Engineer: Which surface of the target does this nanobody cover? The target is a DUF4242 domain-containing protein from Alphaproteobacteria, possibly one domain of it: MTSEDPLYVPKTGCRMFKVCVYNAEVRELVKSNRSHGLFDDDWAEVHCQQVCASDEGEARQMAEKRYPAKDGFVVSEITALAFTE

The starting nanobody, numbered sequentially rather than by an antibody scheme: QVQLQESGGGLVQAGGSLRLSCAASGSDFSYVMLGWYRQAPGKQRELVAAITRYGETDYANSVKGRFTISRDNAANTVYLQMNSLKPEDTAVYYCNVDNIRSPYSPSDYWGQGTQVTVSS

A model of the two together, with the target as the first chain:
């Protein structure tokens, strides 16, 4: 690697992604006027957060680890955030 | 709000054993991941062991075969059994939980840490 390469910042140069999640099991229960035993009714709505990841695949993996499908979670959106001024 | 209290740290001779406990209070045990991390002076905090609510475990290579993570959901407590301790295991050990019951307050909760010192 030469010092003249305009290399991207190493592992510290992550990109920001918007990750949106809801819980489908909670959503169905709320429709039937019931509550989930583990997750609040508010999970019936989509909630978004920002994550720092190297690419969309990593962002999805981070989201799925935190919000497992086994618990009823659905990752409804992953969007790379554009650089804004 | 979840509150975490670690206990079981102390001074032990190399080859000895300690059992760390982390009791969670304040809310249901709706955790996806419970973990033990450690941080030695001048080093980055590192994952030591983790256990999912489904009982799946993961360990740092440096502790495999020596440390065992377990959980008691009825007591809202996670344990770290540390055997065959080495001076390299000296660190402050932190309990961590990732509680996602509410979408408005998803948070990593950390305890205050417990010191483990292994003398040679």

Analyst: It covers the target's aromatic Phe39, Trp43, Tyr67 and Phe73, along with charged Asp40, Asp42, Arg66, Lys70 and Asp71. Structures and outcomes are all computed, with each effect resting on a prediction model's score for the interface. Each variant is compared with the parent sequence, the best so far.

Engineer: What does I100R+R101S do? In CDR3, Ile100 packs against the target's Phe39, Tyr67 and Phe73, while Arg101 forms a salt bridge with Asp40.

Analyst: Predicted binding is reduced, and no reliable pose emerges. Arginine probably suits the aromatic patch poorly, and serine cannot keep the salt bridge, but their effects are inseparable here.

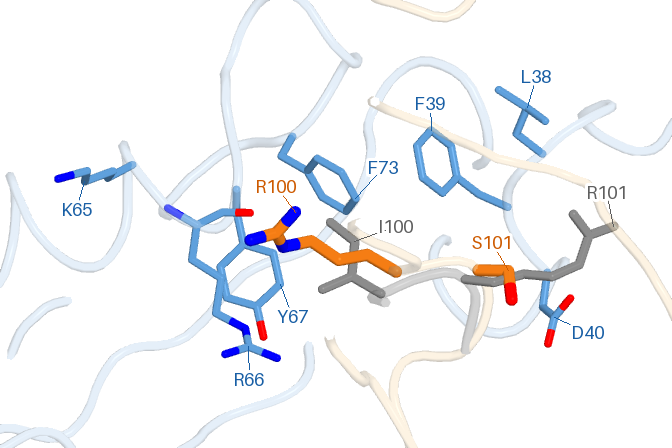
I100R+R101S near the target's Phe39, Asp40 and Tyr67, with old side chains gray, new ones orange and target residues blue. These views use one predicted model apiece and draw its polar contacts as dashes; the text goes by what most predictions agree on, which may be fewer bonds.

Engineer: And S102A+P103I+P106F? Pro103 rests on the target's Asp42, Trp43 and His47. Ser102 grazes Asp40 and Trp43, and Pro106 grazes Arg66.

Analyst: The variant is far inferior by the score, with an uncertain placement. Bulky replacements for both prolines may crowd or reshape CDR3.

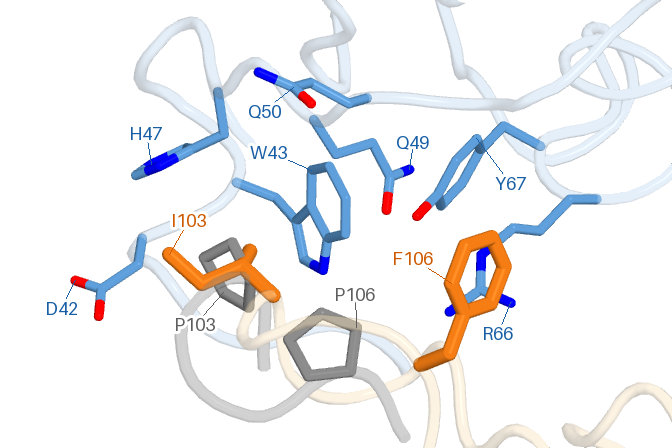
P103I+P106F with the target's Trp43, His47 and Arg66.

Engineer: What about V32L+I100K+S102T? Val32 in CDR1 has no lasting contact, Ile100 sits on the aromatic patch, and Ser102 is peripheral.

Analyst: It is inferior by the score, and its contacts cannot be trusted. Lysine's charge on that hydrophobic patch is one plausible cost.

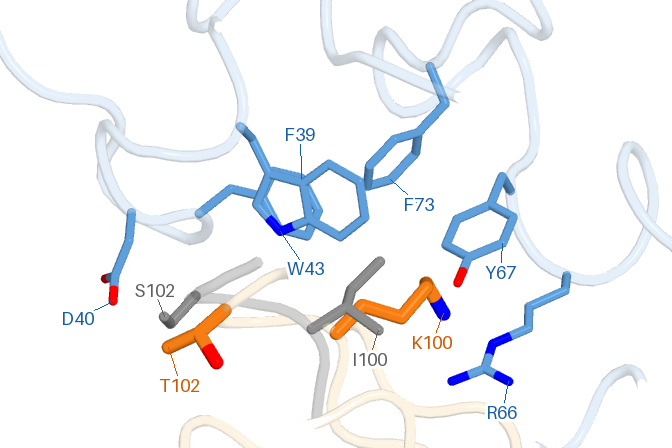
I100K+S102T with the target's Asp40, Tyr67 and Phe73.

Engineer: Suppose I100K comes in S30R+D98S+I100K. Ser30 has no regular contact, and Asp98 in CDR3 pairs with the target's Arg66.

Analyst: Predicted binding is greatly reduced, without a dependable pose. Removing Arg66's acidic partner while adding a positive charge nearby may compound the loss.

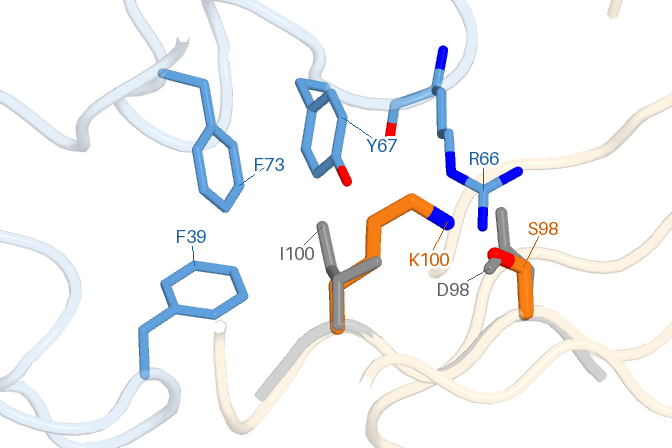
D98S+I100K with the target's Arg66 and Tyr67.

Engineer: How does Y54H+S102R+P103L fare? Tyr54 in CDR2 lies against the target's Lys70 and Asp71, hydrogen-bonding to the latter. Ser102 and Pro103 sit by Trp43.

Analyst: By the score it is far inferior, and the pose is unresolved. Histidine lacks tyrosine's reach, and leucine may crowd the surface around Trp43.

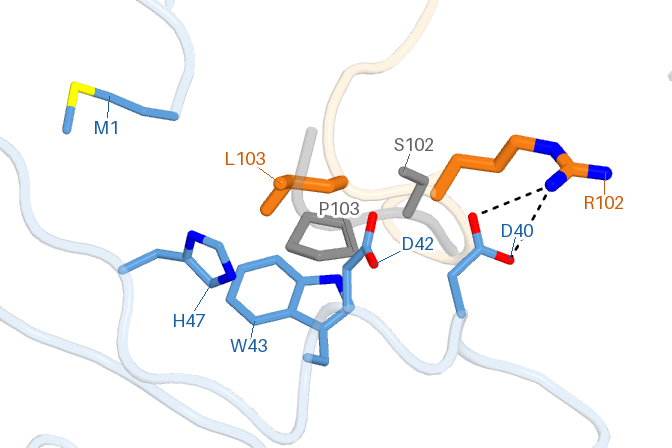
S102R+P103L with the target's Asp40, Trp43 and His47.

Engineer: Then R53Q+Y54V+P103I? Arg53 forms a salt bridge with the target's Asp71, which Tyr54 also engages. Pro103 meets Trp43.

Analyst: Predicted binding is sharply reduced, with no credible placement. Asp71 presumably loses both partners, while position 103 gains bulk.

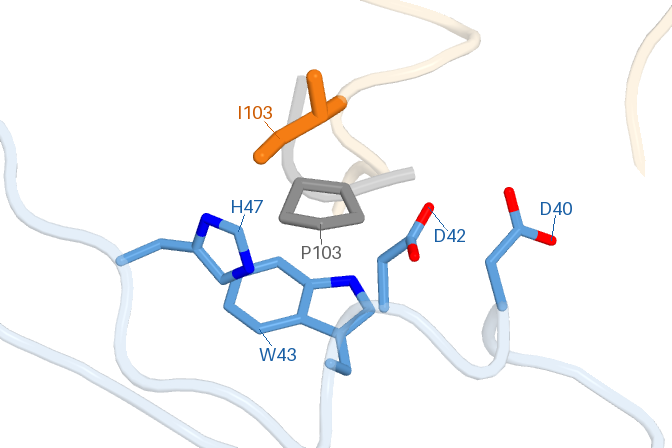
P103I laid onto the parent's pose, with the target's Asp42, Trp43 and His47.

Engineer: What of Y54N+D98T+I100F? The original residues contact the target's Asp71, Arg66 and aromatic patch, respectively.

Analyst: This variant is inferior by the score and has no settled pose. Threonine cannot form the salt bridge, asparagine is short, and phenylalanine may be too large.

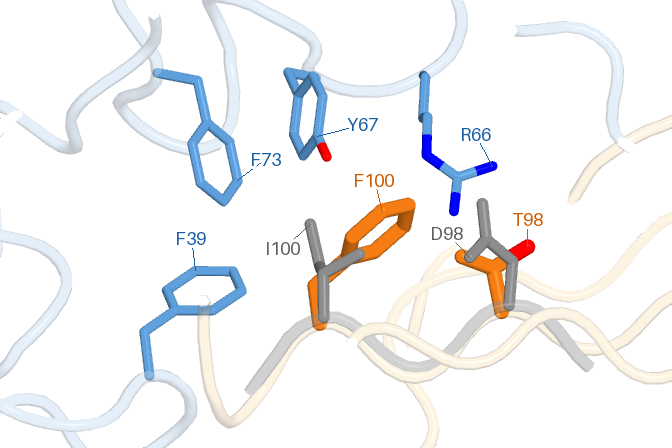
D98T+I100F with the target's Arg66, Tyr67 and Phe73.

Engineer: Take R53F+I100N, replacing Asp71's salt-bridge partner and the isoleucine on the aromatic patch.

Analyst: Predicted binding is reduced, and the placement is doubtful. Both swaps look mismatched: a nonpolar ring facing an acid, and a polar amide facing aromatic rings.

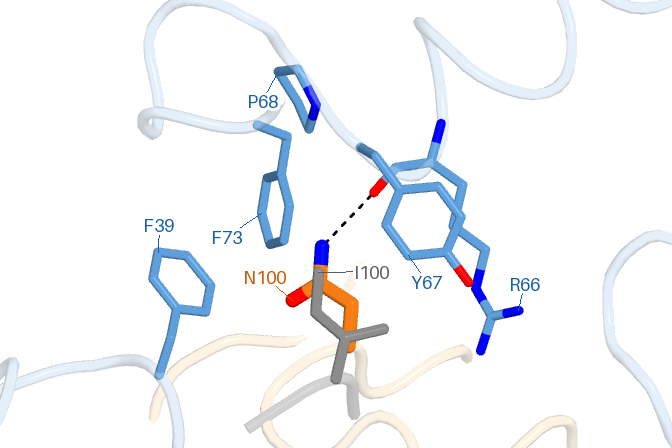
I100N with the target's Phe39, Tyr67 and Phe73.

Engineer: And Y54K+D98E+I100L, at those same contacts with Asp71, Arg66 and the aromatics?

Analyst: It comes out inferior by the score, again without a trustworthy pose. Glutamate keeps the charge and leucine the hydrophobicity, so geometry may matter, though losing Tyr54 could be enough alone.

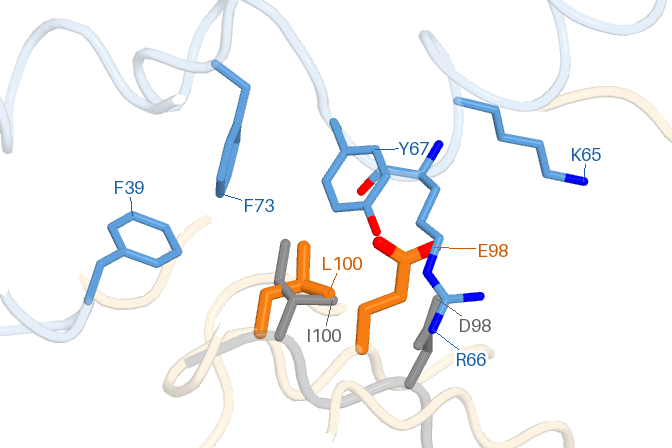
D98E+I100L with the target's Arg66, Tyr67 and Phe73.

Engineer: What happens with Y54P+S102Q? Tyr54 covers the target's Lys70 and Asp71, while Ser102 only brushes Asp40 and Trp43.

Analyst: Predicted binding is reduced, and the pose stays uncertain. Proline lacks the aromatic ring and hydroxyl, and may distort CDR2.

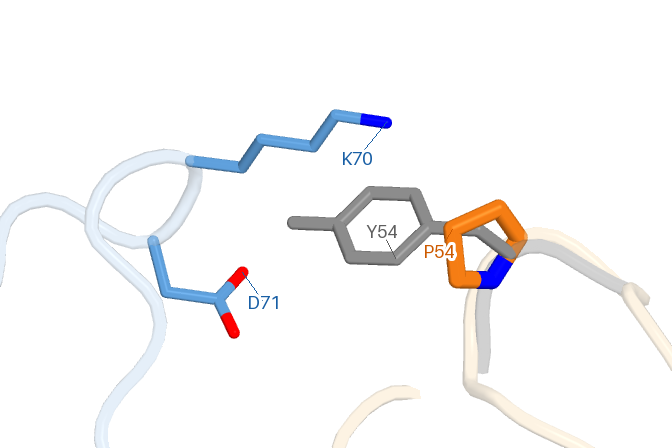
Y54P laid onto the parent's pose, with the target's Lys70 and Asp71.

Engineer: How about T57I+D108N? Neither Thr57 in CDR2 nor Asp108 in CDR3 touches the target consistently.

Analyst: It is superior by the score and becomes the parent sequence. Ile57 still makes no steady contact, but Asn108 packs against the target's Pro6. The binder's Val32 now touches Arg66, and Ser107 hydrogen-bonds to it. Removing a negative charge may ease the approach to the target's acidic N-terminal stretch, although neither mutation is isolated.

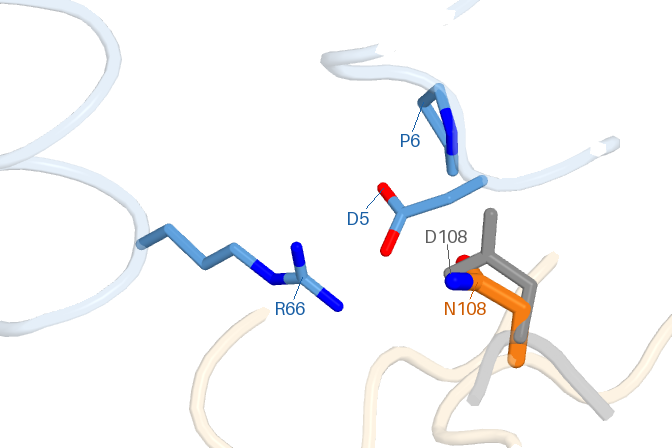
D108N with the target's Asp5, Pro6 and Arg66.

Engineer: On that parent, what does T52I+Y54F do? Thr52 has no stable contact, and Tyr54 hydrogen-bonds to the target's Asp71.

Analyst: Predicted binding is reduced. The pose shifts, Phe54 meets the target's Leu38 instead, and Val32 leaves Arg66. Ile52 gains no contact. Tyrosine's hydroxyl may help position CDR2, but T52I could also contribute.

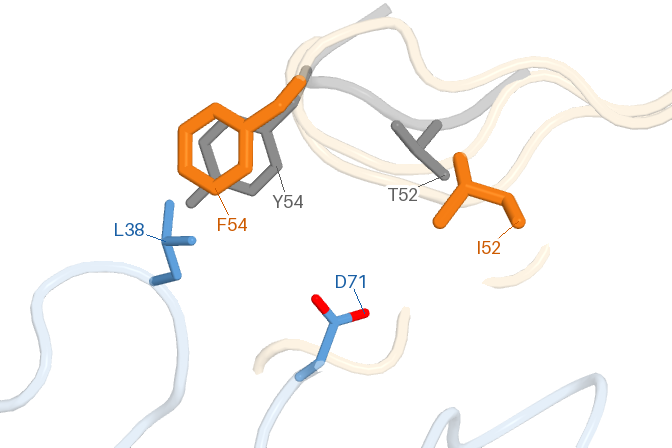
T52I+Y54F with the target's Leu38 and Asp71, the parent laid onto the new pose.

Engineer: And P103G+S107T? Pro103 lies on the target's Asp42, Trp43 and His47, and Ser107 hydrogen-bonds to Arg66.

Analyst: Predicted binding is essentially unchanged, so the parent sequence stays. The backbone of Gly103 hydrogen-bonds to Asp42 and His47, and Ser102 bonds to Asp42. Thr107 and Ile100 lose contact with Arg66. Gains and losses may cancel, and position 103 seems to tolerate a smaller residue.

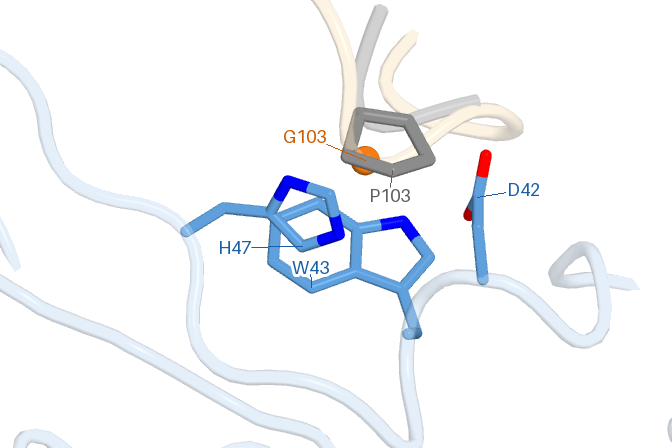
P103G with the target's Asp42, Trp43 and His47.

Engineer: What about N99D+I100V+S102K? Asn99 has no persistent contact, Ile100 touches the aromatic patch and Arg66, and Ser102 skims Asp40 and Trp43.

Analyst: Predicted binding is improved, and all three mutations carry forward. Val100 gives up Phe39 but keeps Arg66, Tyr67, Phe73 and the backbone hydrogen bond to Trp43. Lys102 and Pro103 now pack against Asp40, while Asp99 stays out of contact. Arg101 picks up Phe39 but loses its Asp40 salt bridge and a hydrogen bond to the target's Gly37. Tyr31 reaches the target's Leu38, and Val32 leaves Arg66. Valine may preserve isoleucine's branched fit while letting the loop resettle, with lysine suiting the acidic edge, but the credit cannot be divided.

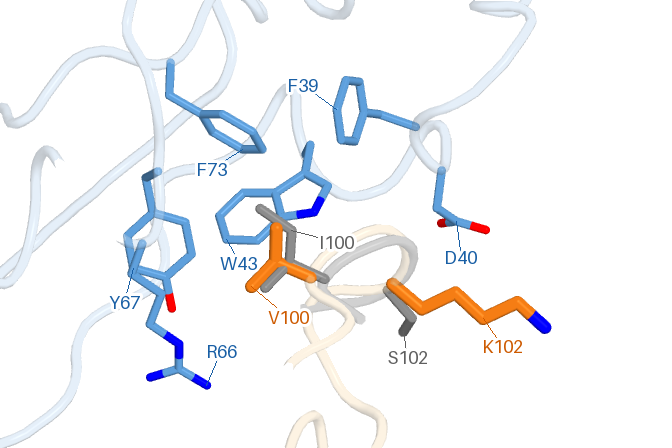
I100V+S102K with the target's Asp40, Trp43, Tyr67 and Phe73.

Engineer: And V32S+S105G? In this parent, neither Val32 nor Ser105 holds a target contact.

Analyst: The variant is superior by the score and is the new parent sequence. Neither replacement gains a contact, so the contacts leave this unexplained. Loop conformation may be involved.

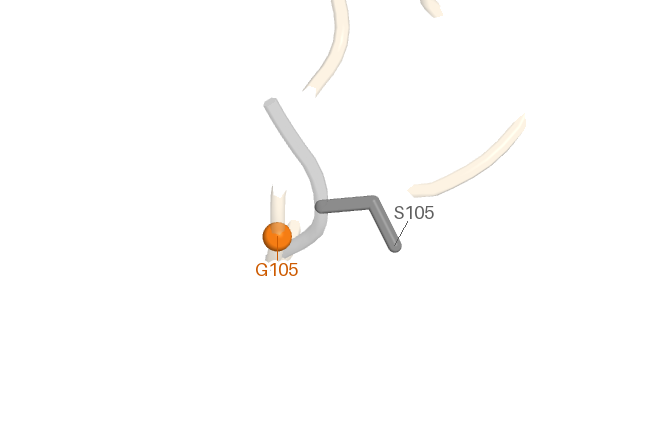
S105G, with no target residue close enough to be drawn.

Engineer: What does Y54V+Y104T do? Tyr54 now spans the target's Pro68, Lys70 and Asp71, and Tyr104 rests on Asp42.

Analyst: Predicted binding is reduced. Val54 keeps only Lys70, and Thr104 just brushes His47, although Arg53 gains contact with Leu38. The smaller side chains probably sacrifice too much packing, along with the hydrogen bond to Asp71.

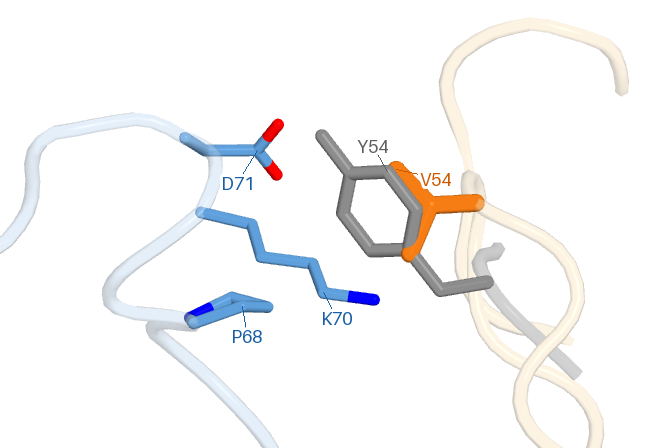
Y54V with the target's Pro68, Lys70 and Asp71.

Engineer: Which design is best overall?

Analyst: The one carrying V32S+T57I+N99D+I100V+S102K+S105G+D108N. It is far superior to the start by the score, with a moderately confident predicted interface: QVQLQESGGGLVQAGGSLRLSCAASGSDFSYSMLGWYRQAPGKQRELVAAITRYGEIDYANSVKGRFTISRDNAANTVYLQMNSLKPEDTAVYYCNVDDVRKPYGPSNYWGQGTQVTVSS

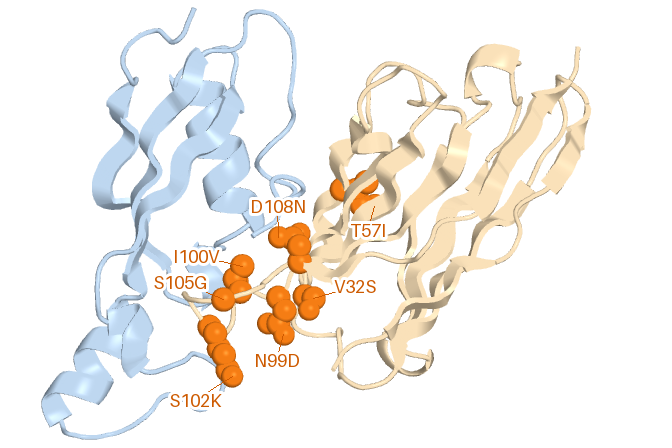
The whole final complex, with the target pale blue, the binder pale orange and side chains differing from the start as orange spheres.

Engineer: So what does this target want from a binder?

Analyst: The predictions favor a compact, branched hydrophobic residue at binder position 100 against the target's Tyr67 and Phe73, with the backbone at 100 and 101 bonding to Trp43. Arg101 covers Leu38 and Phe39, Lys102 and Tyr104 meet Asp40 and Asp42, and position 103 suits proline or possibly glycine.

They also favor complementary charges: the binder's Asp98 with the target's Arg66, Asp58 with Lys65, framework Arg45 with Glu4, and Arg53 with Asp71, supported by Tyr54's ring and hydroxyl. Neutral Asn108 fits beside Pro6.

They disfavor charged, polar or aromatic residues at 100, bulk at 103, and replacing Arg53, Tyr54 or Asp98. Because the mutations come in groups, each preference is an inference.